Client: A methionine stands out on one helix of my target, Proteasome assembly chaperone 3. What surrounds it?

The target: MTDKLVDEILSLNDELFHLSILKYTNGYLVSVSEGKEPTLGSISLSLKQSNLVNTTIITPSLFSPMVPQLVSELASESSNGIGISSVYLTKDLKPDTVISIIETIKSHLKKL

My starting nanobody, numbered sequentially along the chain: EVQLVESGGGLVQAGGSLRLSCVASGITIGGSPMAWYRQPPGNERDWVATIFQEELTYADSVKGRFTVSRDNAKNTLYLQMNSLEPEDTATYYCWDYFEVIWGQGTLVTVSS

Predicted structure:
């Protein structure tokens, strides 16, 4: 099961995030939540067909859609299929924290 | 191979202006979130500006003086730097959030 699932707490810049990744045969579902608890937030859907990735924001957030869109697109690209993201934030993230989250997700997706 | 190549740095007197370019190859930068960072001599890398779709955000220290923009036809990210101060002396890097890559950097030196 560990080859198909990521479930961990990240400590980044003195803040905690819950990261979940579920692998499907045709995609990934990636959840990032501020805090220790998995919480649904802004949801984006990305689909890669051939060399094109199309993204739809399903549930807009009070904050920038950049993180949910990045996460779903990375998931879609990595699986050559469907990427779904849920990103729960109570504030906009510092740019360096965004970099760290994305690097962590990309590293996990390479292993899966 | 995906590459980001910065150019346009140099020596300029305080109060002057420079325009930096970051040319991308191996990807189309159209909708990808991108940023400018800078590393002053002997210091850590600092965030300068981010472009995501039509959203432009800036560090407080450069707000009103720097403008980030993108020319999709030339696959190029720009940083227009006006009213330069000696504190702006740094190596400037462009960053692509989706590809998770840095350019090689271009040095800006602002003399008194």
């Amino acid at each position: 099961m560990t080859d198909k699932l990521v479930d961990e707490i990240l400590s980044l810049n003195d803040e905690l995030f819950h990261l979940s990744i579920l692998k499907y045969t045709n995609g990934y579902l990636v959840s990032v939540s501020e805090g220790k608890e998995p919480t649904l937030g802004s949801i984006s859907l990305s689909l890669k067909q051939s060399n094109l990735v199309n993204t739809t924001i399903i549930t807009p957030s009070l904050f920038s859609p950049m993180v949910p869109q990045l996460v779903s697109e990375l998931a879609s690209e990595s699986s050559n299929g469907i990427g779904i993201s849920s990103v729960y934030l109570t504030k906009d993230l510092k740019p360096d924290t965004v970099i760290s989250i994305i690097e962590t997700i990309k590293s996990h997706l390479k292993k899966l | 191979e995906v590459q980001l190549v910065e150019s346009g740095g140099g020596l300029v007197q305080a109060g002057g202006s420079l325009r930096l370019s970051c040319v991308a190859s191996g990807i189309t930068i159209g909708g990808s979130p991108m940023a400018w960072y800078r590393q002053p001599p002997g210091n850590e890398r600092d965030w300068v500006a981010t472009i995501f779709q039509e959203e432009l955000t800036y560090a407080d220290s450069v707000k009103g003086r720097f403008t980030v923009s993108r020319d999709n036809a030339k696959n190029t990210l720009y940083l227009q730097m006006n009213s330069l101060e000696p504190e702006d002396t740094a190596t400037y890097y462009c960053w692509d959030y989706f590809e998770v890559i840095w350019g090689q950097g271009t040095l800006v030196t602002v003399s008194s």

Consultant: That is target M66, which forms a hydrophobic surface with L70, L74, V98 and I99, bordered by polar residues such as Q69, E73 and K106. However plausible, all the structures and binding effects here are computed, not measured.

Client: Which binds more tightly, the starting nanobody or its F52->Y/F98->T/E99->D variant?

Consultant: The starting design, by a wide predicted margin, so it remains the parent, our best so far. Its F52 rests on target P65, M66 and Q69, and its F98 on target E73, L74 and E77. The variant has no reliable pose, leaving the cause open.

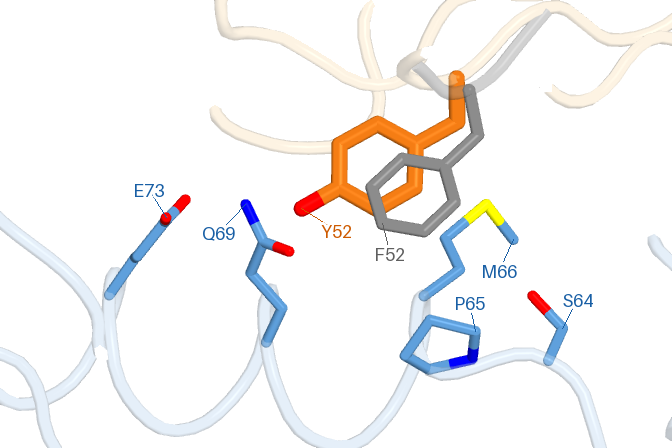
F52->Y overlaid on the parent's pose, with the old side chain gray, the new one orange, and target M66 and Q69 among the blue residues. Here and below, any dashes link polar atoms that lie close in one sampled model; the discussion ignores those that don't recur across predictions.

Client: Is P33->L/F52->I better, worse or the same?

Consultant: Worse, as modelled. Binder P33 and F52 both touch target M66. Branched chains may fit there less well than these rings, but the variant cannot be placed with confidence.

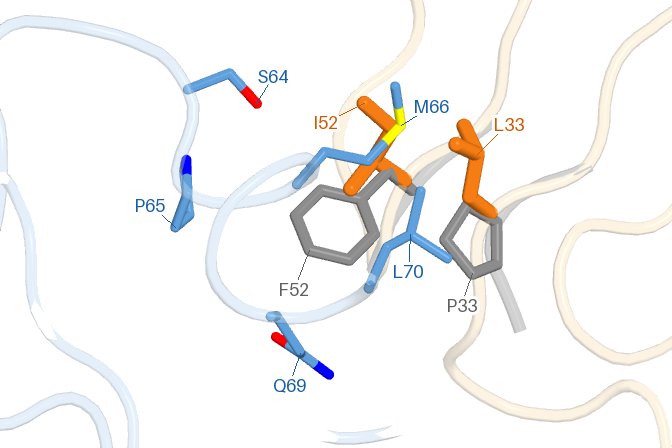
P33->L/F52->I overlaid on the parent's pose, near target M66 and L70.

Client: Is binding lost with F98->L/E99->N?

Consultant: No, a gain is predicted, and this becomes the parent. In CDR3, L98 keeps target E73 and L74 while giving up E77. Binder N99 retains the hydrogen bond to target K106, a backbone interaction that needs no glutamate. Leucine may fit better, or shedding a negative charge may suit this acidic neighborhood.

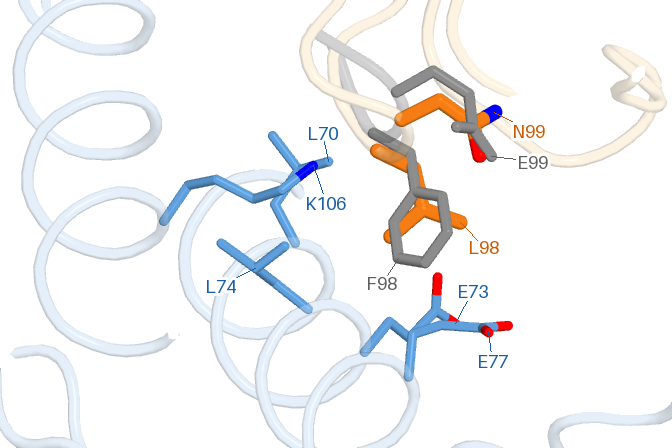
F98->L/E99->N beside target E73, L74, E77 and K106.

Client: Does P33->I/F52->L/L98->F favor binding or disfavor it?

Consultant: It strongly disfavors predicted binding. As in the second trial, both rings beside target M66 become branched chains and no dependable pose emerges. That casts suspicion on the pair, though undoing binder L98 may contribute.

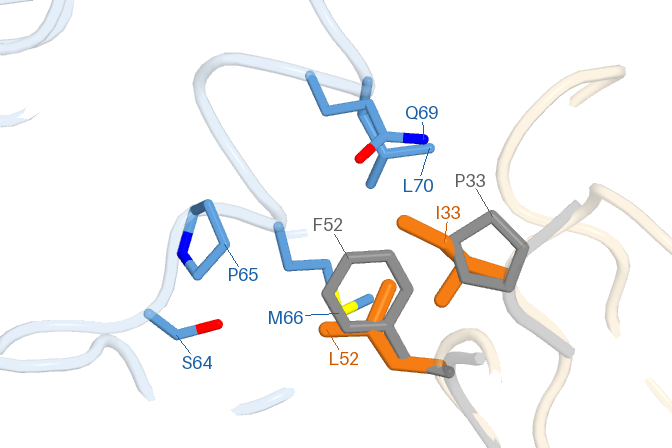
P33->I/F52->L superimposed on the parent's pose, by target P65, M66 and L70.

Client: Compare P33->L/F52->R/Y97->H with the parent: which binds more tightly?

Consultant: The parent is expected to, by far. Its Y97 in CDR3 spans target M66, L70, V98 and I99. Histidine is smaller and more polar, and arginine brings charge toward the same greasy surface. Either could hurt, but the new contacts are uncertain.

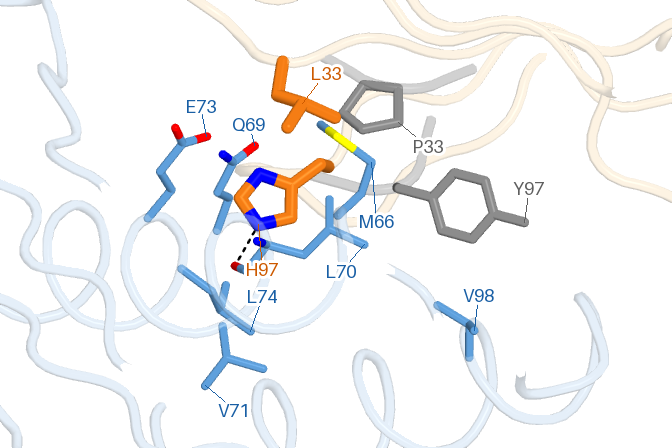
P33->L/Y97->H with target M66, L70 and V98.

Client: Is F52->M/Y97->V/L98->V better, worse or the same?

Consultant: Far worse in the prediction, with no trustworthy pose. The binder loses two aromatic rings and shortens the side chain against target L74, which probably leaves hydrophobic surface uncovered.

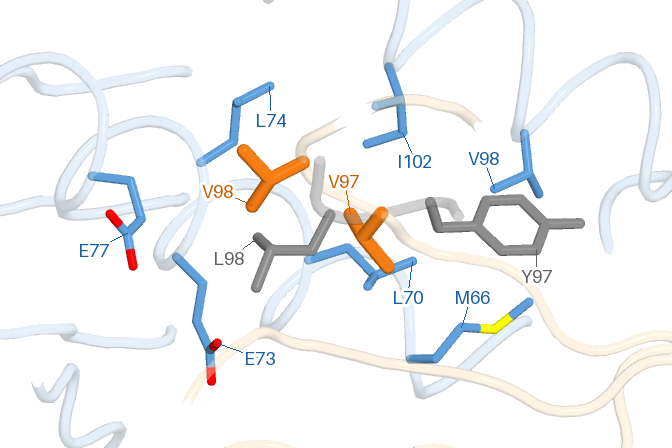
Y97->V/L98->V near target M66, L70 and L74.

Client: Does F52->W/V100->E cost any binding?

Consultant: Yes, predicted binding falls steeply. Binder V100 lies against target I102, E103 and K106, so glutamate might be repelled by E103. Tryptophan might also crowd target P65 and M66. Without a credible pose, both remain guesses.

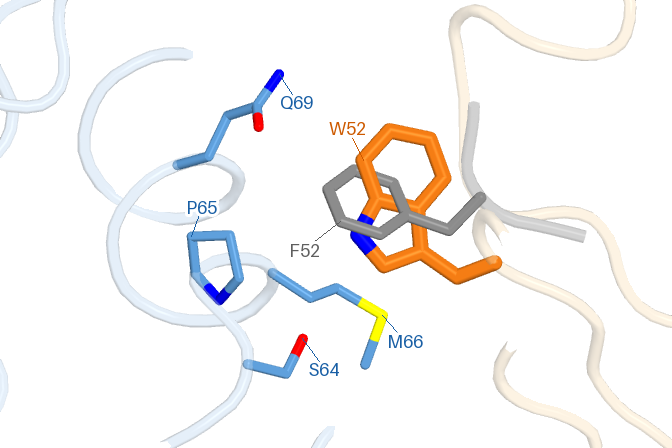
F52->W beside target P65, M66 and Q69.

Client: Does P33->A/L98->F/N99->E help binding or hinder it?

Consultant: Neither, it seems from the prediction, so the parent stays. Binder A33 touches target M66 and L70 as proline does, F98 regains target E77, and binder E55 gains a hydrogen bond to target S64. This is simply the starting design plus alanine, yet it matches the improved parent, suggesting that alanine helps.

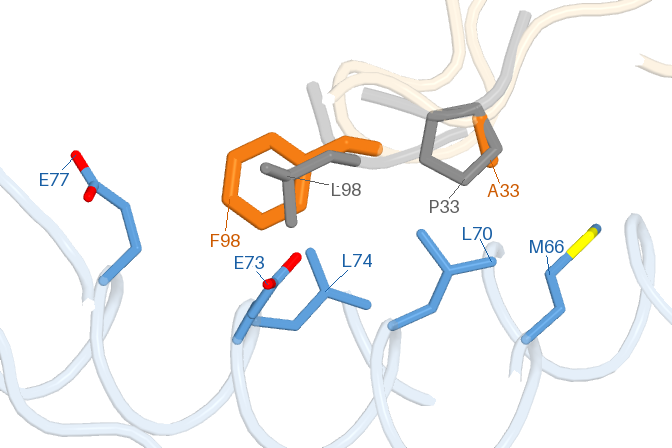
P33->A/L98->F with target M66, L70, L74 and E77.

Client: Which is the tighter binder, P33->F/W95->Y or the parent?

Consultant: The parent, by a large computed margin. Binder F33 still reaches target M66 and L70, but binder F52 loses target P65, perhaps nudged by the added bulk. Binder Y95 keeps target I99 without tryptophan's reach to E103. Either mutation could be responsible.

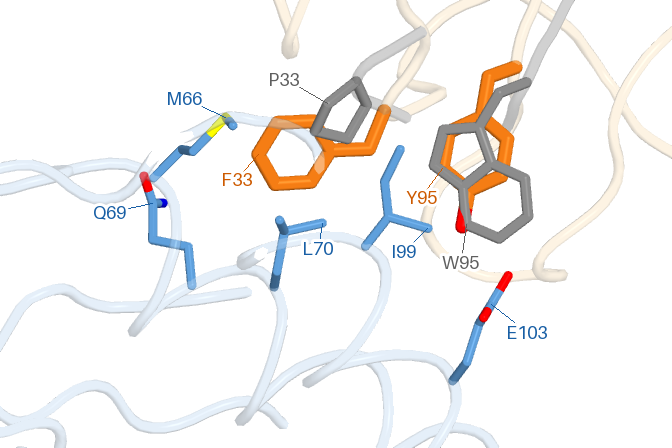
P33->F/W95->Y among target M66, L70, I99 and E103.

Client: How does P33->A/V100->Q rate: better, worse or the same?

Consultant: Better, as predicted, and it is the new parent. Binder A33 keeps target M66 and L70, and the bond from binder E55 to target S64 appears again. Binder Q100 retains target I102 and E103 but leaves K106; a neutral amide may suit this charged rim. The gain comes despite binder W95 losing target E103 and binder W102 losing target I99.

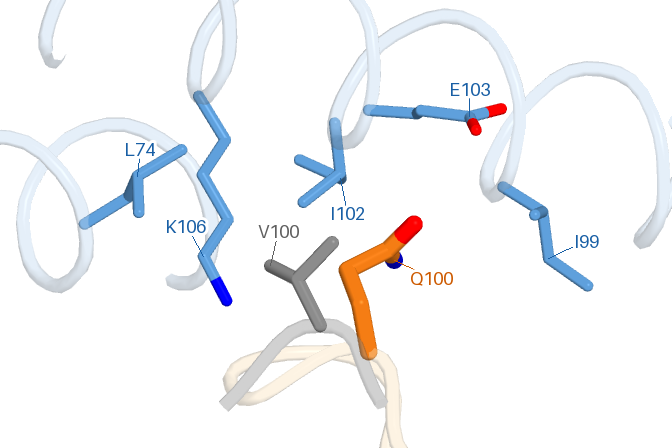
V100->Q beside target I102, E103 and K106.

Client: Is binding lost with G31->N/T50->G?

Consultant: Yes, modelled binding drops sharply, and the pose is unresolved. Binder G31 only grazes target Q69, but may permit a CDR1 shape that asparagine disturbs. Glycine at binder position 50 removes a side chain that meets target M66.

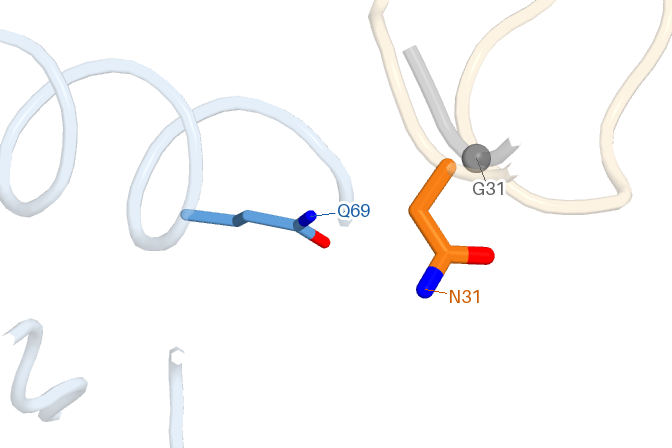
G31->N near target Q69.

Client: Does Y97->V/L98->E favor binding or disfavor it?

Consultant: It heavily disfavors it in the prediction, which offers no firm pose. Valine probably cannot bridge target M66 and I99 as tyrosine does, while glutamate would put negative charge beside target E73 and hydrophobic L74.

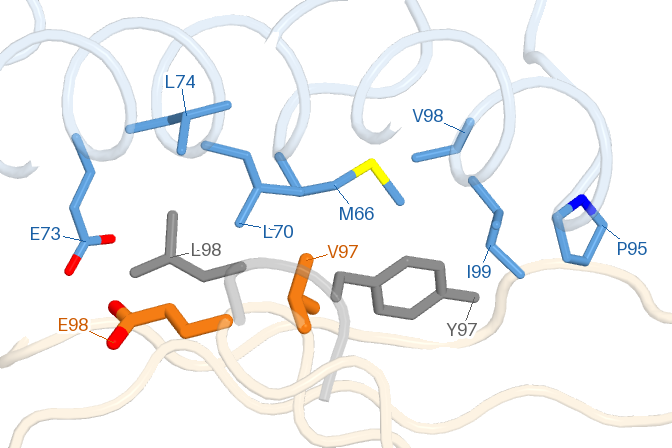
Y97->V/L98->E with target M66, E73, L74 and I99.

Client: Between E55->Q/L56->K/Q100->L and the parent, which binds more tightly?

Consultant: The parent is predicted to. Binder Q55 merely brushes target S64 and P65, giving up glutamate's hydrogen bond, and binder T50 loses target M66. Binder position 56 makes no lasting contact either way. Binder L100 adds contact with target K106, apparently too little to compensate.

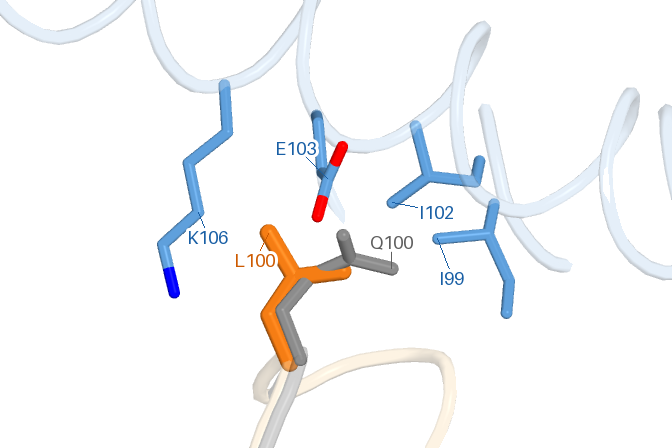
Q100->L beside target I102, E103 and K106.

Client: Is T50->V/Q53->T/Y97->W better, worse or the same?

Consultant: Much worse, as computed, with no convincing placement. Threonine may be too short for the hydrogen bond that binder Q53 makes to target Q69, and tryptophan too bulky between target L70 and I99.

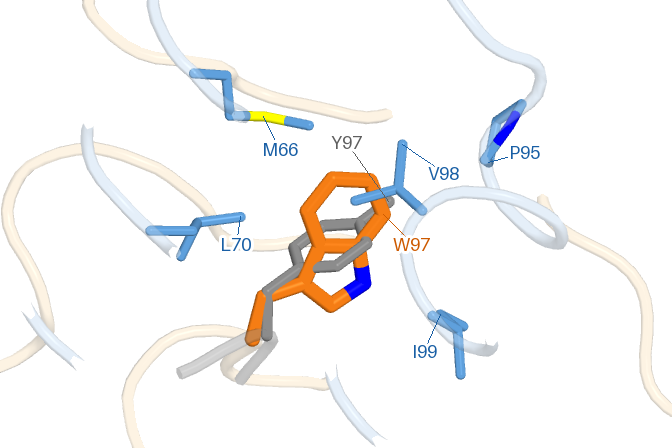
Y97->W overlaid on the parent's pose, by target M66, L70 and I99.

Client: Does binding decline with T50->P/F52->L/L98->S?

Consultant: Yes, a large decline is predicted. Proline could distort the binder strand facing target M66, leucine replaces the ring beside it, and serine offers target L74 little hydrophobic surface. The pose is too uncertain to separate these effects.

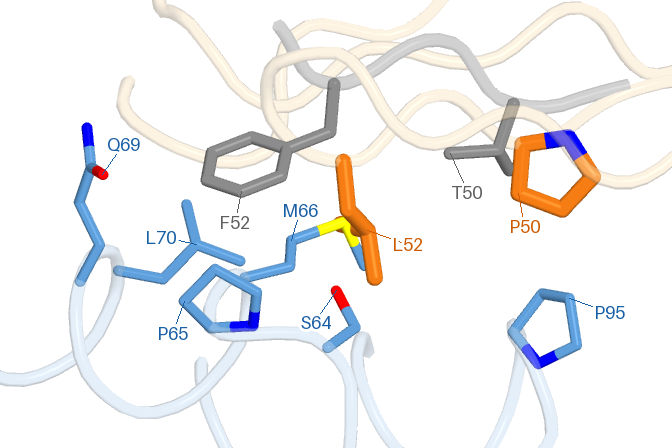
T50->P/F52->L superimposed on the parent's pose, near target P65, M66 and Q69.

Client: Does T28->N/G30->S/Q53->R favor binding or disfavor it?

Consultant: It favors predicted binding, and all three mutations carry forward. Binder R53 keeps glutamine's hydrogen bond to target Q69, while CDR1 positions 28 and 30 have no stable contact before or after. Those contacts don't explain the gain, though arginine's charge may complement nearby target E73.

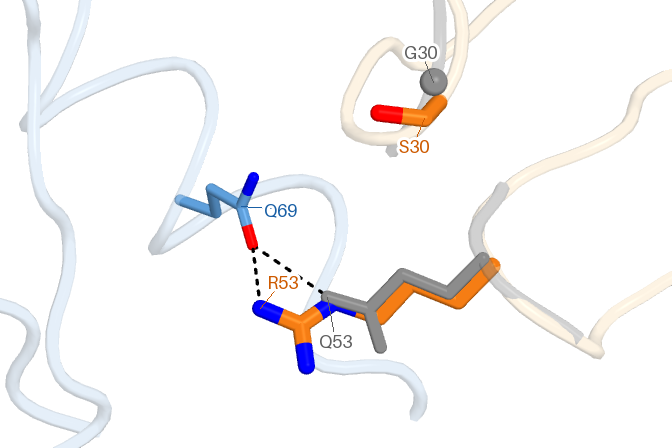
G30->S/Q53->R near target Q69.

Client: Compare G31->I/Y97->T/L98->F with the parent: which binds more tightly?

Consultant: The parent, by far, in the prediction. Binder I31 loses glycine's backbone hydrogen bond to target Q69, and T97 keeps only target I99 of tyrosine's partners. The pose shifts: binder F98 sits on target L70 and I99, away from E73 and L74, and binder N99 releases target K106. A new salt bridge from binder R53 to target E73 apparently cannot offset this.

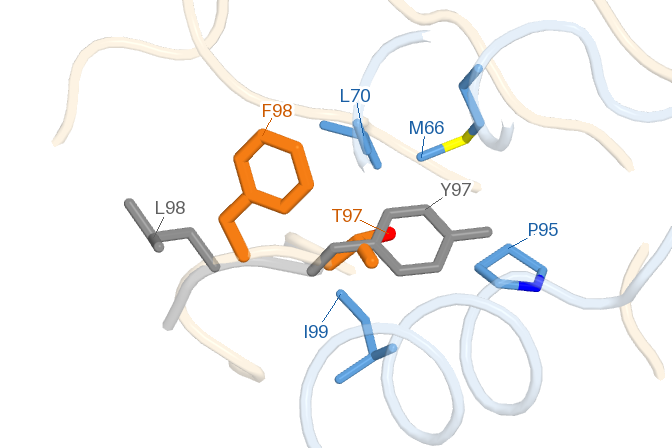
Y97->T/L98->F, with the parent overlaid on the new pose, near target M66, L70 and I99.

Client: Which design is best overall?

Consultant: The one carrying T28->N/G30->S/P33->A/Q53->R/F98->L/E99->N/V100->Q, predicted to bind far better than the start.

Its sequence: EVQLVESGGGLVQAGGSLRLSCVASGINISGSAMAWYRQPPGNERDWVATIFREELTYADSVKGRFTVSRDNAKNTLYLQMNSLEPEDTATYYCWDYLNQIWGQGTLVTVSS

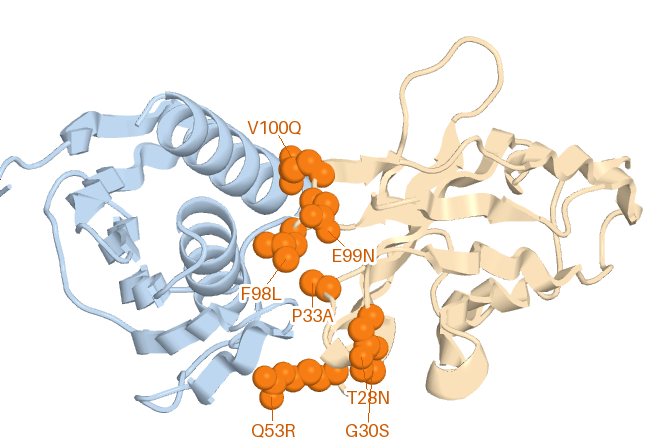
The whole final complex, with the target pale blue, the binder pale orange, and side chains that differ from the start as orange spheres.

Client: What does this target want from a binder?

Consultant: The predictions favor close coverage of the surface around target M66, L70 and I99. On the binder, that means aromatic F52, W95 and Y97, a small A33, T50 beside the methionine, and leucine at 98. The framework contributes too, with W47 on target P95 and Y37 hydrogen bonding to target D96.

At the rim they favor polar partners: binder R53 and the G31 backbone for target Q69, binder E55 for target S64, the binder's N99 backbone for target K106, and binder Q100 against target I102 and E103.

They argue against bulky side chains at binder position 33, short or acidic ones at 98, and replacing G31, T50, F52 or Y97, even by swapping one aromatic ring for another. Those mutations all come in combinations, so each individual warning is an inference.